# Reading an antibody–toxin interface, one mutation at a time

The target is a Txe/YoeB family addiction module toxin from *Porphyromonas*. Toxins of this family belong to bacterial toxin–antitoxin systems, in which a partner antitoxin holds the toxin in check.

Toxin sequence: MSYKILFTKRADREYKDLQRSGMKSVVAKATRLLLEMKDTPRKGGGKPEILRHYLGKEVWSRRLDKKNRMVYEIRDGEIIVLVLSVTGHYDDK

The binder is an antibody Fv, made of a heavy-chain domain (VH) and a light-chain domain (VL). Residues are numbered sequentially along each chain, not by an antibody numbering scheme.

Starting Fv sequence: VH: QVQLQQSGAELSKPGASVKMSCKASGYTFTDFIMHWIKQRPGQGLEWIGYIQPYPGYTEYNQNFKDKATLTADKSSSTAYMELSSLTSEDSAVYYCARSARGFNYWGQGTTLTVSS VL: DIQLTQSPSSLAVSAGDNVTMSCKSSQSVLDEDVEINFLAWYQQKPGQSPKLLIYWASNRYSGVPDRFTGSGSGTDFTLTISRVQVEDLAIYYCHQGVNGHTFGGGTKLEIK

Everything below, structures and outcomes alike, was computed; nothing was measured.

The starting design could not be placed on the toxin with any confidence, so its contacts were unknown at the outset. Each candidate carried one or more mutations on the current lead, the best design so far. A candidate predicted to bind better became the new lead; otherwise the lead stayed as it was. Before reading each outcome, try to guess it from the chemistry of the swap.

## 1. VL V34M

The first candidate changed V34 to methionine in CDR-L1, the first light-chain loop. Its predicted binding strength seemed lower than that of the current lead, so V34 stayed. Neither version gave a trustworthy placement, so no contact could explain the result. Both side chains are nonpolar, but methionine is longer and more flexible, and its extra size may have been unwelcome.

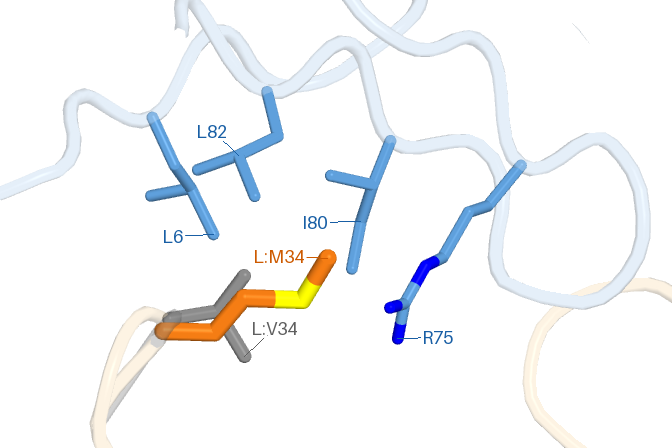
Close-up of VL V34M, with the old side chain in gray, the new one in orange and toxin residues L6, R75, I80 and L82 in blue. These views use one predicted model apiece and draw its polar contacts as dashes; the text goes by what most predictions agree on, which may be fewer bonds.

## 2. VH S99V

This candidate replaced S99, in CDR-H3, with valine. With S99V made, binding to the toxin was predicted to be poorer, and serine was kept. The mutation exchanged a small polar side chain for a nonpolar one. Again neither version had a reliable pose, so the contacts could not show what that exchange cost.

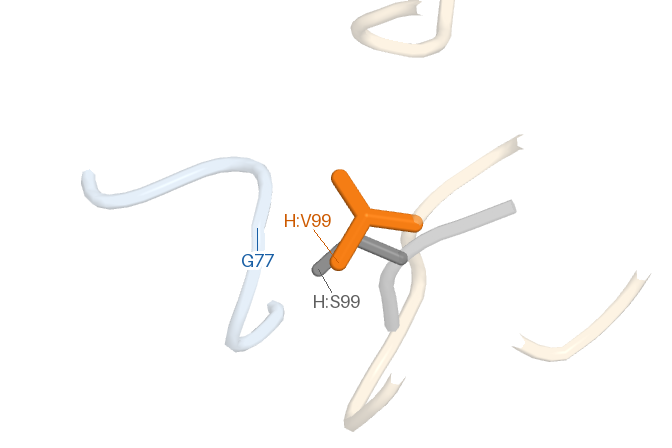
Close-up of VH S99V, with toxin residue G77 drawn.

## 3. VH S99T, R101N and G102D

Three neighboring CDR-H3 residues changed together: S99 to threonine, R101 to asparagine and G102 to aspartate. The triple mutant was predicted to bind the toxin more loosely, and none of the three mutations was carried forward. Together they removed one positive charge and added a negative one, a considerable shift for a short loop. Without a dependable pose before or after, the loss could not be assigned to any one of them.

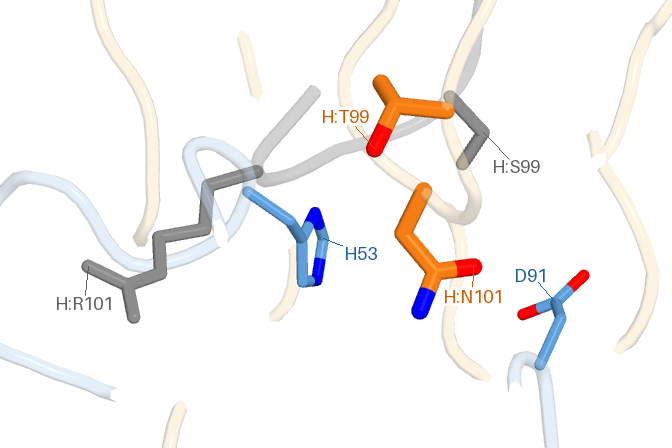
Close-up of VH R101N and S99T, with the old binder laid onto the new pose and toxin residues H53 and D91 drawn.

## 4. VL D33E

In CDR-L1, D33 became glutamate. Given D33E, the model expected improved binding, and E33 joined the current lead. The old aspartate had no reliable placement, but E33 did: it formed salt bridges with toxin K57 and R75 and rested against L82, despite sitting near the like-charged E73. Glutamate keeps aspartate's negative charge on a longer side chain, so extra reach toward the basic residues may have helped. With no earlier pose to compare, that remains a tentative reading.

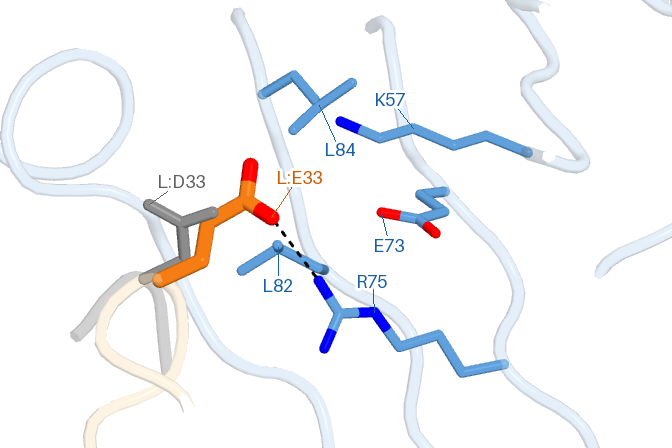
Close-up of VL D33E, with toxin residues K57, E73, R75, L82 and L84 drawn.

## 5. VH F32D

Here F32, in CDR-H1, became aspartate. Predicted binding went down by a large margin, and F32 stayed. In the current lead, the phenylalanine ring lay against toxin M1 and I79, both nonpolar. With D32, no reliable pose remained. A small charged side chain is a poor substitute for an aromatic ring on a greasy surface, which probably accounts for much of the drop.

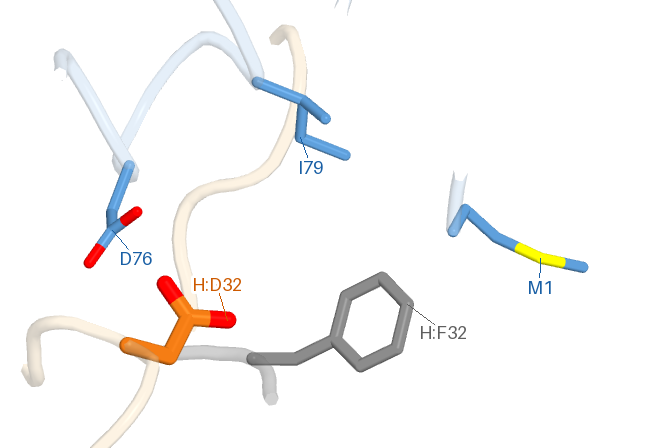
Close-up of VH F32D, with toxin residues M1, D76 and I79 drawn.

## 6. VH S99T

This candidate made S99T alone, now on the lead carrying VL E33. Its affinity for the toxin was estimated to be far lower than the lead's, and serine stayed. The S99 side chain had hydrogen-bonded to the backbone of toxin G77, whereas T99 had no dependable placement. Threonine retains serine's hydroxyl and adds only a methyl group, so the contacts do not explain so large a fall.

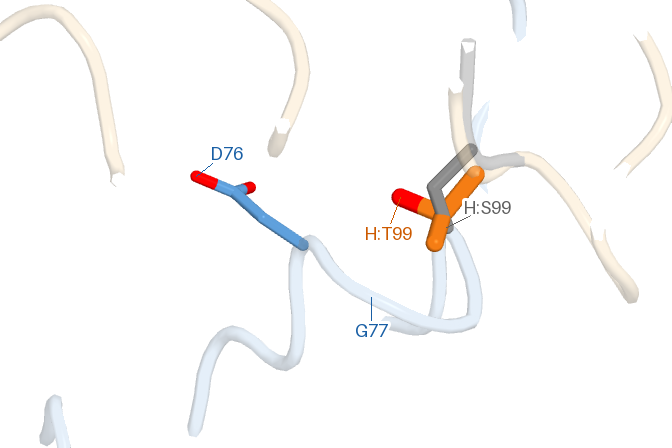
Close-up of VH S99T, with toxin residues D76 and G77 drawn.

## 7. VH S99H

The same CDR-H3 position next received histidine. Predicted binding strength seemed higher than for the current lead, and H99 was carried forward. Its side chain kept the hydrogen bond to the G77 backbone, touched G77 and added a hydrogen bond to toxin E78. Nearby, VH R101 gained a backbone-to-backbone hydrogen bond with G77 and contact with E78. A larger polar side chain that could reach the acidic E78 plausibly helped.

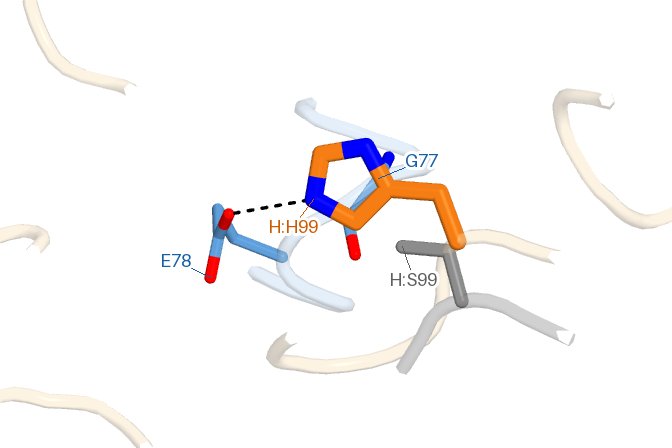
Close-up of VH S99H, with toxin residues G77 and E78 drawn.

## 8. VL G97S

In CDR-L3, G97 became serine. With this mutation, binding was predicted to be poorer, so glycine stayed. G97 had made no lasting contact with the toxin, while S97 hydrogen-bonded to E78. VH A100 also gained contact with toxin I79, but VH H99 lost its own hydrogen bond to E78. The new bond may therefore have replaced a useful one instead of adding to it.

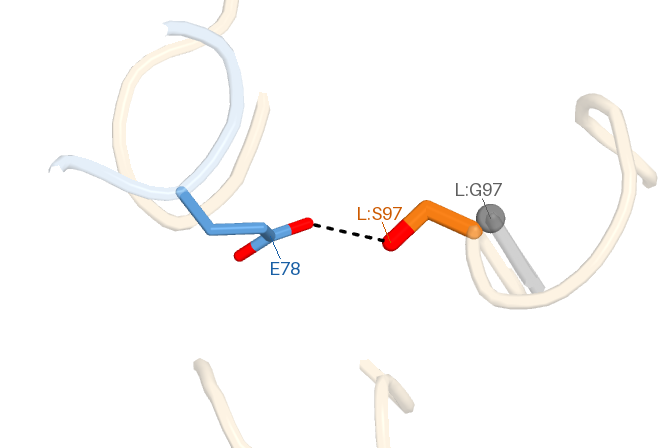
Close-up of VL G97S, with toxin residue E78 drawn.

## 9. VH Q52R

Q52, in CDR-H2, became arginine. The model had this variant binding the toxin more tightly, and R52 joined the lead. Glutamine had made no lasting contact; arginine formed a salt bridge with toxin D76, although it also came near the positively charged R42. The attraction to D76 probably outweighed that repulsion.

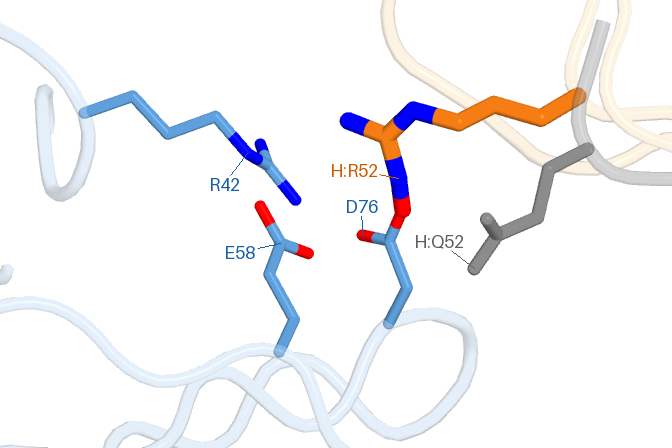
Close-up of VH Q52R, with toxin residues R42, E58 and D76 drawn.

## 10. VH I33Q, G56D and H99R

Three mutations arrived together: I33Q in CDR-H1, G56D in CDR-H2 and H99R in CDR-H3. Given the set, the model expected improved binding, and all three were carried forward. I33 had only touched toxin D76, while Q33 also hydrogen-bonded to it. R99 gave up the hydrogen bond to the G77 backbone but formed a salt bridge with E78. Position 56 had no lasting contact either way.

Elsewhere, VH Y54 and P55 settled against R42, P55 also reached I50, and R52 lost its salt bridge with D76. Better polar and charge matching to D76 and E78 may have contributed, but the three effects cannot be separated.

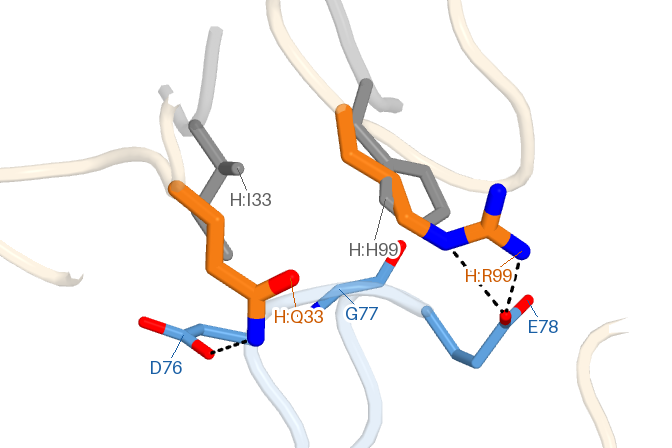
Close-up of VH H99R and I33Q, with toxin residues D76, G77 and E78 drawn.

## 11. VH T30D and Y57L with VL F38W

This candidate combined T30D in CDR-H1, Y57L in CDR-H2 and F38W in CDR-L1. Predicted binding went down sharply, and the current lead was unchanged. T30 and Y57 lost only marginal contacts, with toxin R42 and G56 respectively. W38 gained a hydrogen bond to E78 but lost F38's contact with nonpolar I80.

VH R52 regained its salt bridge with D76, while VH P55 lost I50 and VL E33 lost T8. Reduced nonpolar contact may have played a part, though no single mutation can be blamed.

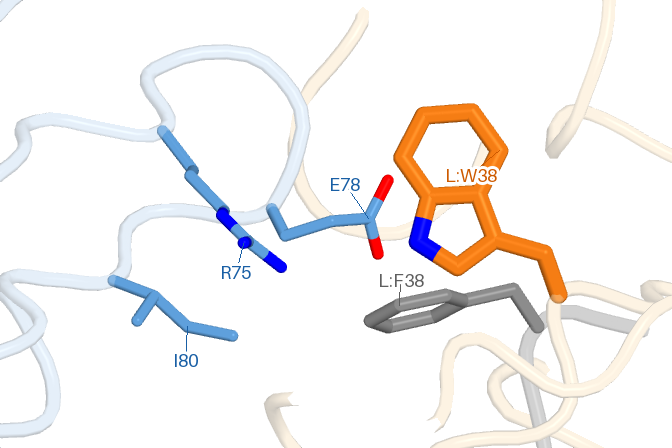
Close-up of VL F38W, with toxin residues R75, E78 and I80 drawn.

## 12. VH Q33I, R52Y and R99P

Three VH loops changed at once: Q33I in CDR-H1, R52Y in CDR-H2 and R99P in CDR-H3. The variant's affinity was estimated to be far lower than the current lead's, and none of the mutations was kept. In the lead, Q33 hydrogen-bonded to toxin D76, R52 formed a salt bridge with E58, and R99 formed one with E78. None of the replacements had a reliable pose. Two positive charges facing an acidic surface were gone, which likely hurt, but the share owed to each mutation is unknown.

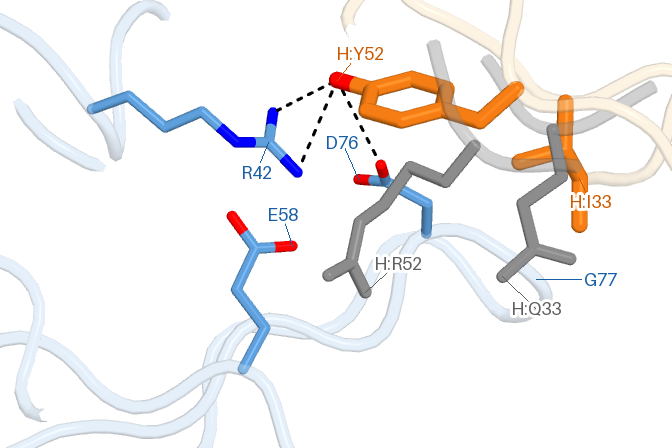
Close-up of VH R52Y and Q33I, with toxin residues R42, E58, D76 and G77 drawn.

## 13. VH R101S

R101, in CDR-H3, became serine. Predicted binding strength seemed lower than for the current lead, so arginine stayed. The R101 side chain had hydrogen-bonded to the backbones of toxin S2, E78 and I79, and lain against E78 and I79. S101 kept the backbone-to-backbone bond with G77, but its side chain reached only the E78 backbone.

New contacts from VH F32 to M1, and from the R99 side chain to the G77 backbone, evidently did not make up the difference. Serine is probably too short to do arginine's work here.

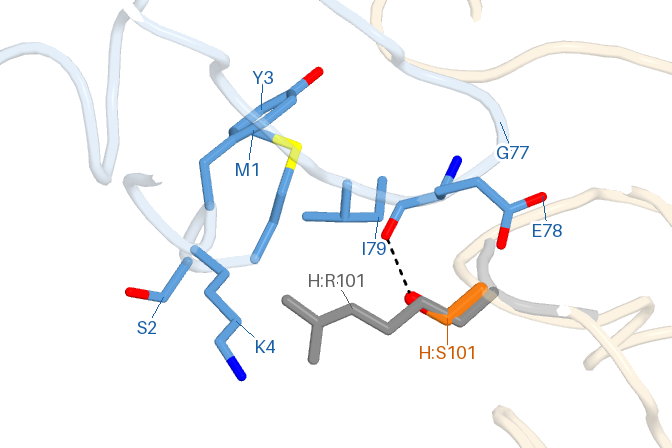
Close-up of VH R101S, with toxin residues M1, S2, Y3, K4, G77, E78 and I79 drawn.

## 14. VH Q33K

In CDR-H1, Q33 became lysine. With this mutation, binding was predicted to be comparable, and the lead kept its glutamine. Q33 had hydrogen-bonded to toxin D76; K33 formed a salt bridge with it, plus a hydrogen bond from its own backbone.

VH D31 also gained a salt bridge with R42, but R52 lost its salt bridge with E58 and Y54 lost contact with R42. Gains and losses of charge pairing may roughly have cancelled.

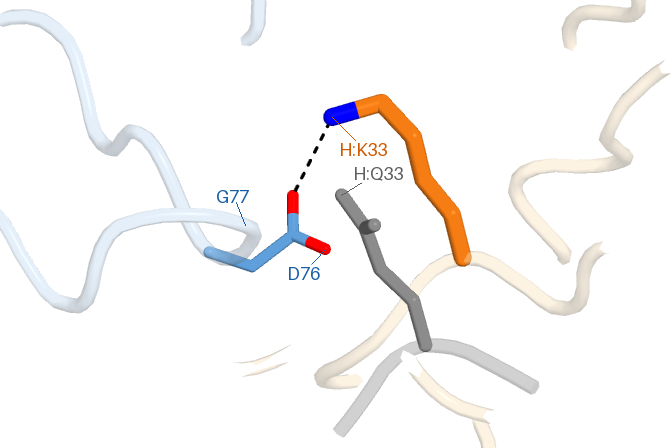
Close-up of VH Q33K, with toxin residues D76 and G77 drawn.

## 15. VH G102L

G102, in CDR-H3, became leucine. The variant was predicted to bind the toxin far more loosely, and glycine stayed. Both residues made only marginal contact with toxin G77. The R99 side chain gained a hydrogen bond to the G77 backbone, while R101 lost its bond to the S2 backbone and VL E33 lost contact with T8. These changes look too small to explain the fall; a bulky side chain where there had been none may have disturbed the loop.

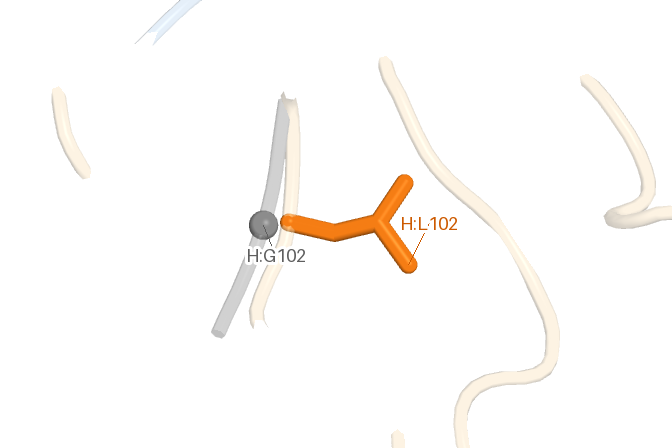
Close-up of VH G102L, with no toxin residue close enough to be drawn.

## The overall best design

The best design was the candidate from trial 10, carrying VH I33Q, Q52R, G56D and H99R (S99R relative to the start) and VL D33E. It was predicted to bind far better than the starting design, and its modelled interface was confident.

Final Fv sequence: VH: QVQLQQSGAELSKPGASVKMSCKASGYTFTDFQMHWIKQRPGQGLEWIGYIRPYPDYTEYNQNFKDKATLTADKSSSTAYMELSSLTSEDSAVYYCARRARGFNYWGQGTTLTVSS VL: DIQLTQSPSSLAVSAGDNVTMSCKSSQSVLDEEVEINFLAWYQQKPGQSPKLLIYWASNRYSGVPDRFTGSGSGTDFTLTISRVQVEDLAIYYCHQGVNGHTFGGGTKLEIK

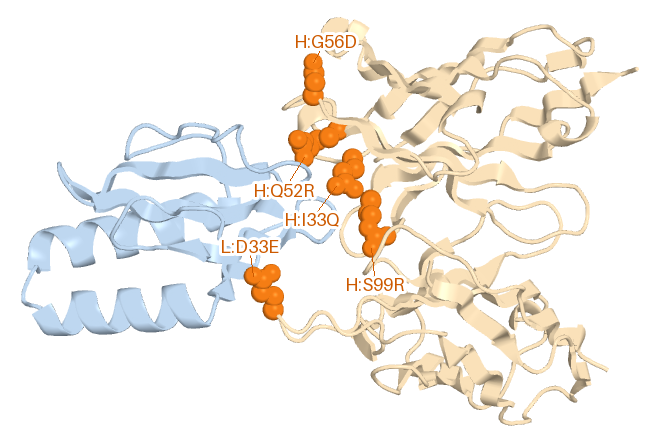
The whole final complex, with the toxin in pale blue, the binder in pale orange and the side chains that differ from the start shown as orange spheres.

## What this toxin wants from a binder

The predictions favor a binder that matches charge along the toxin's acidic stretch while keeping nonpolar side chains on the greasy patches beside it.

In VH, position 99 favors a polar or positive side chain that reaches E78: histidine and then arginine went with gains, though arginine came in a group. Valine and threonine did worse there. Position 52 favors arginine, which can pair with D76 or E58. Position 33 suits glutamine or lysine facing D76, with little to choose between them. R101 should stay long and positive to hold the backbones of S2, E78 and I79. F32 should stay aromatic against I79, and G102 is best left as glycine. The value of G56D remains unresolved.

In VL, glutamate at 33 is favored opposite R75, with L82 beside it. V34, against L6 and L82, is better left alone than lengthened to methionine. F38 and W56 both cover I80, and the one trial that altered F38 fared badly, though in company. Adding a serine at 97 to reach E78 is not favored.

What to avoid is an acid in place of F32, bulk at G102, and the loss of the arginines facing the acidic surface. A new contact is not a gain in itself: it has to be weighed against those it displaces.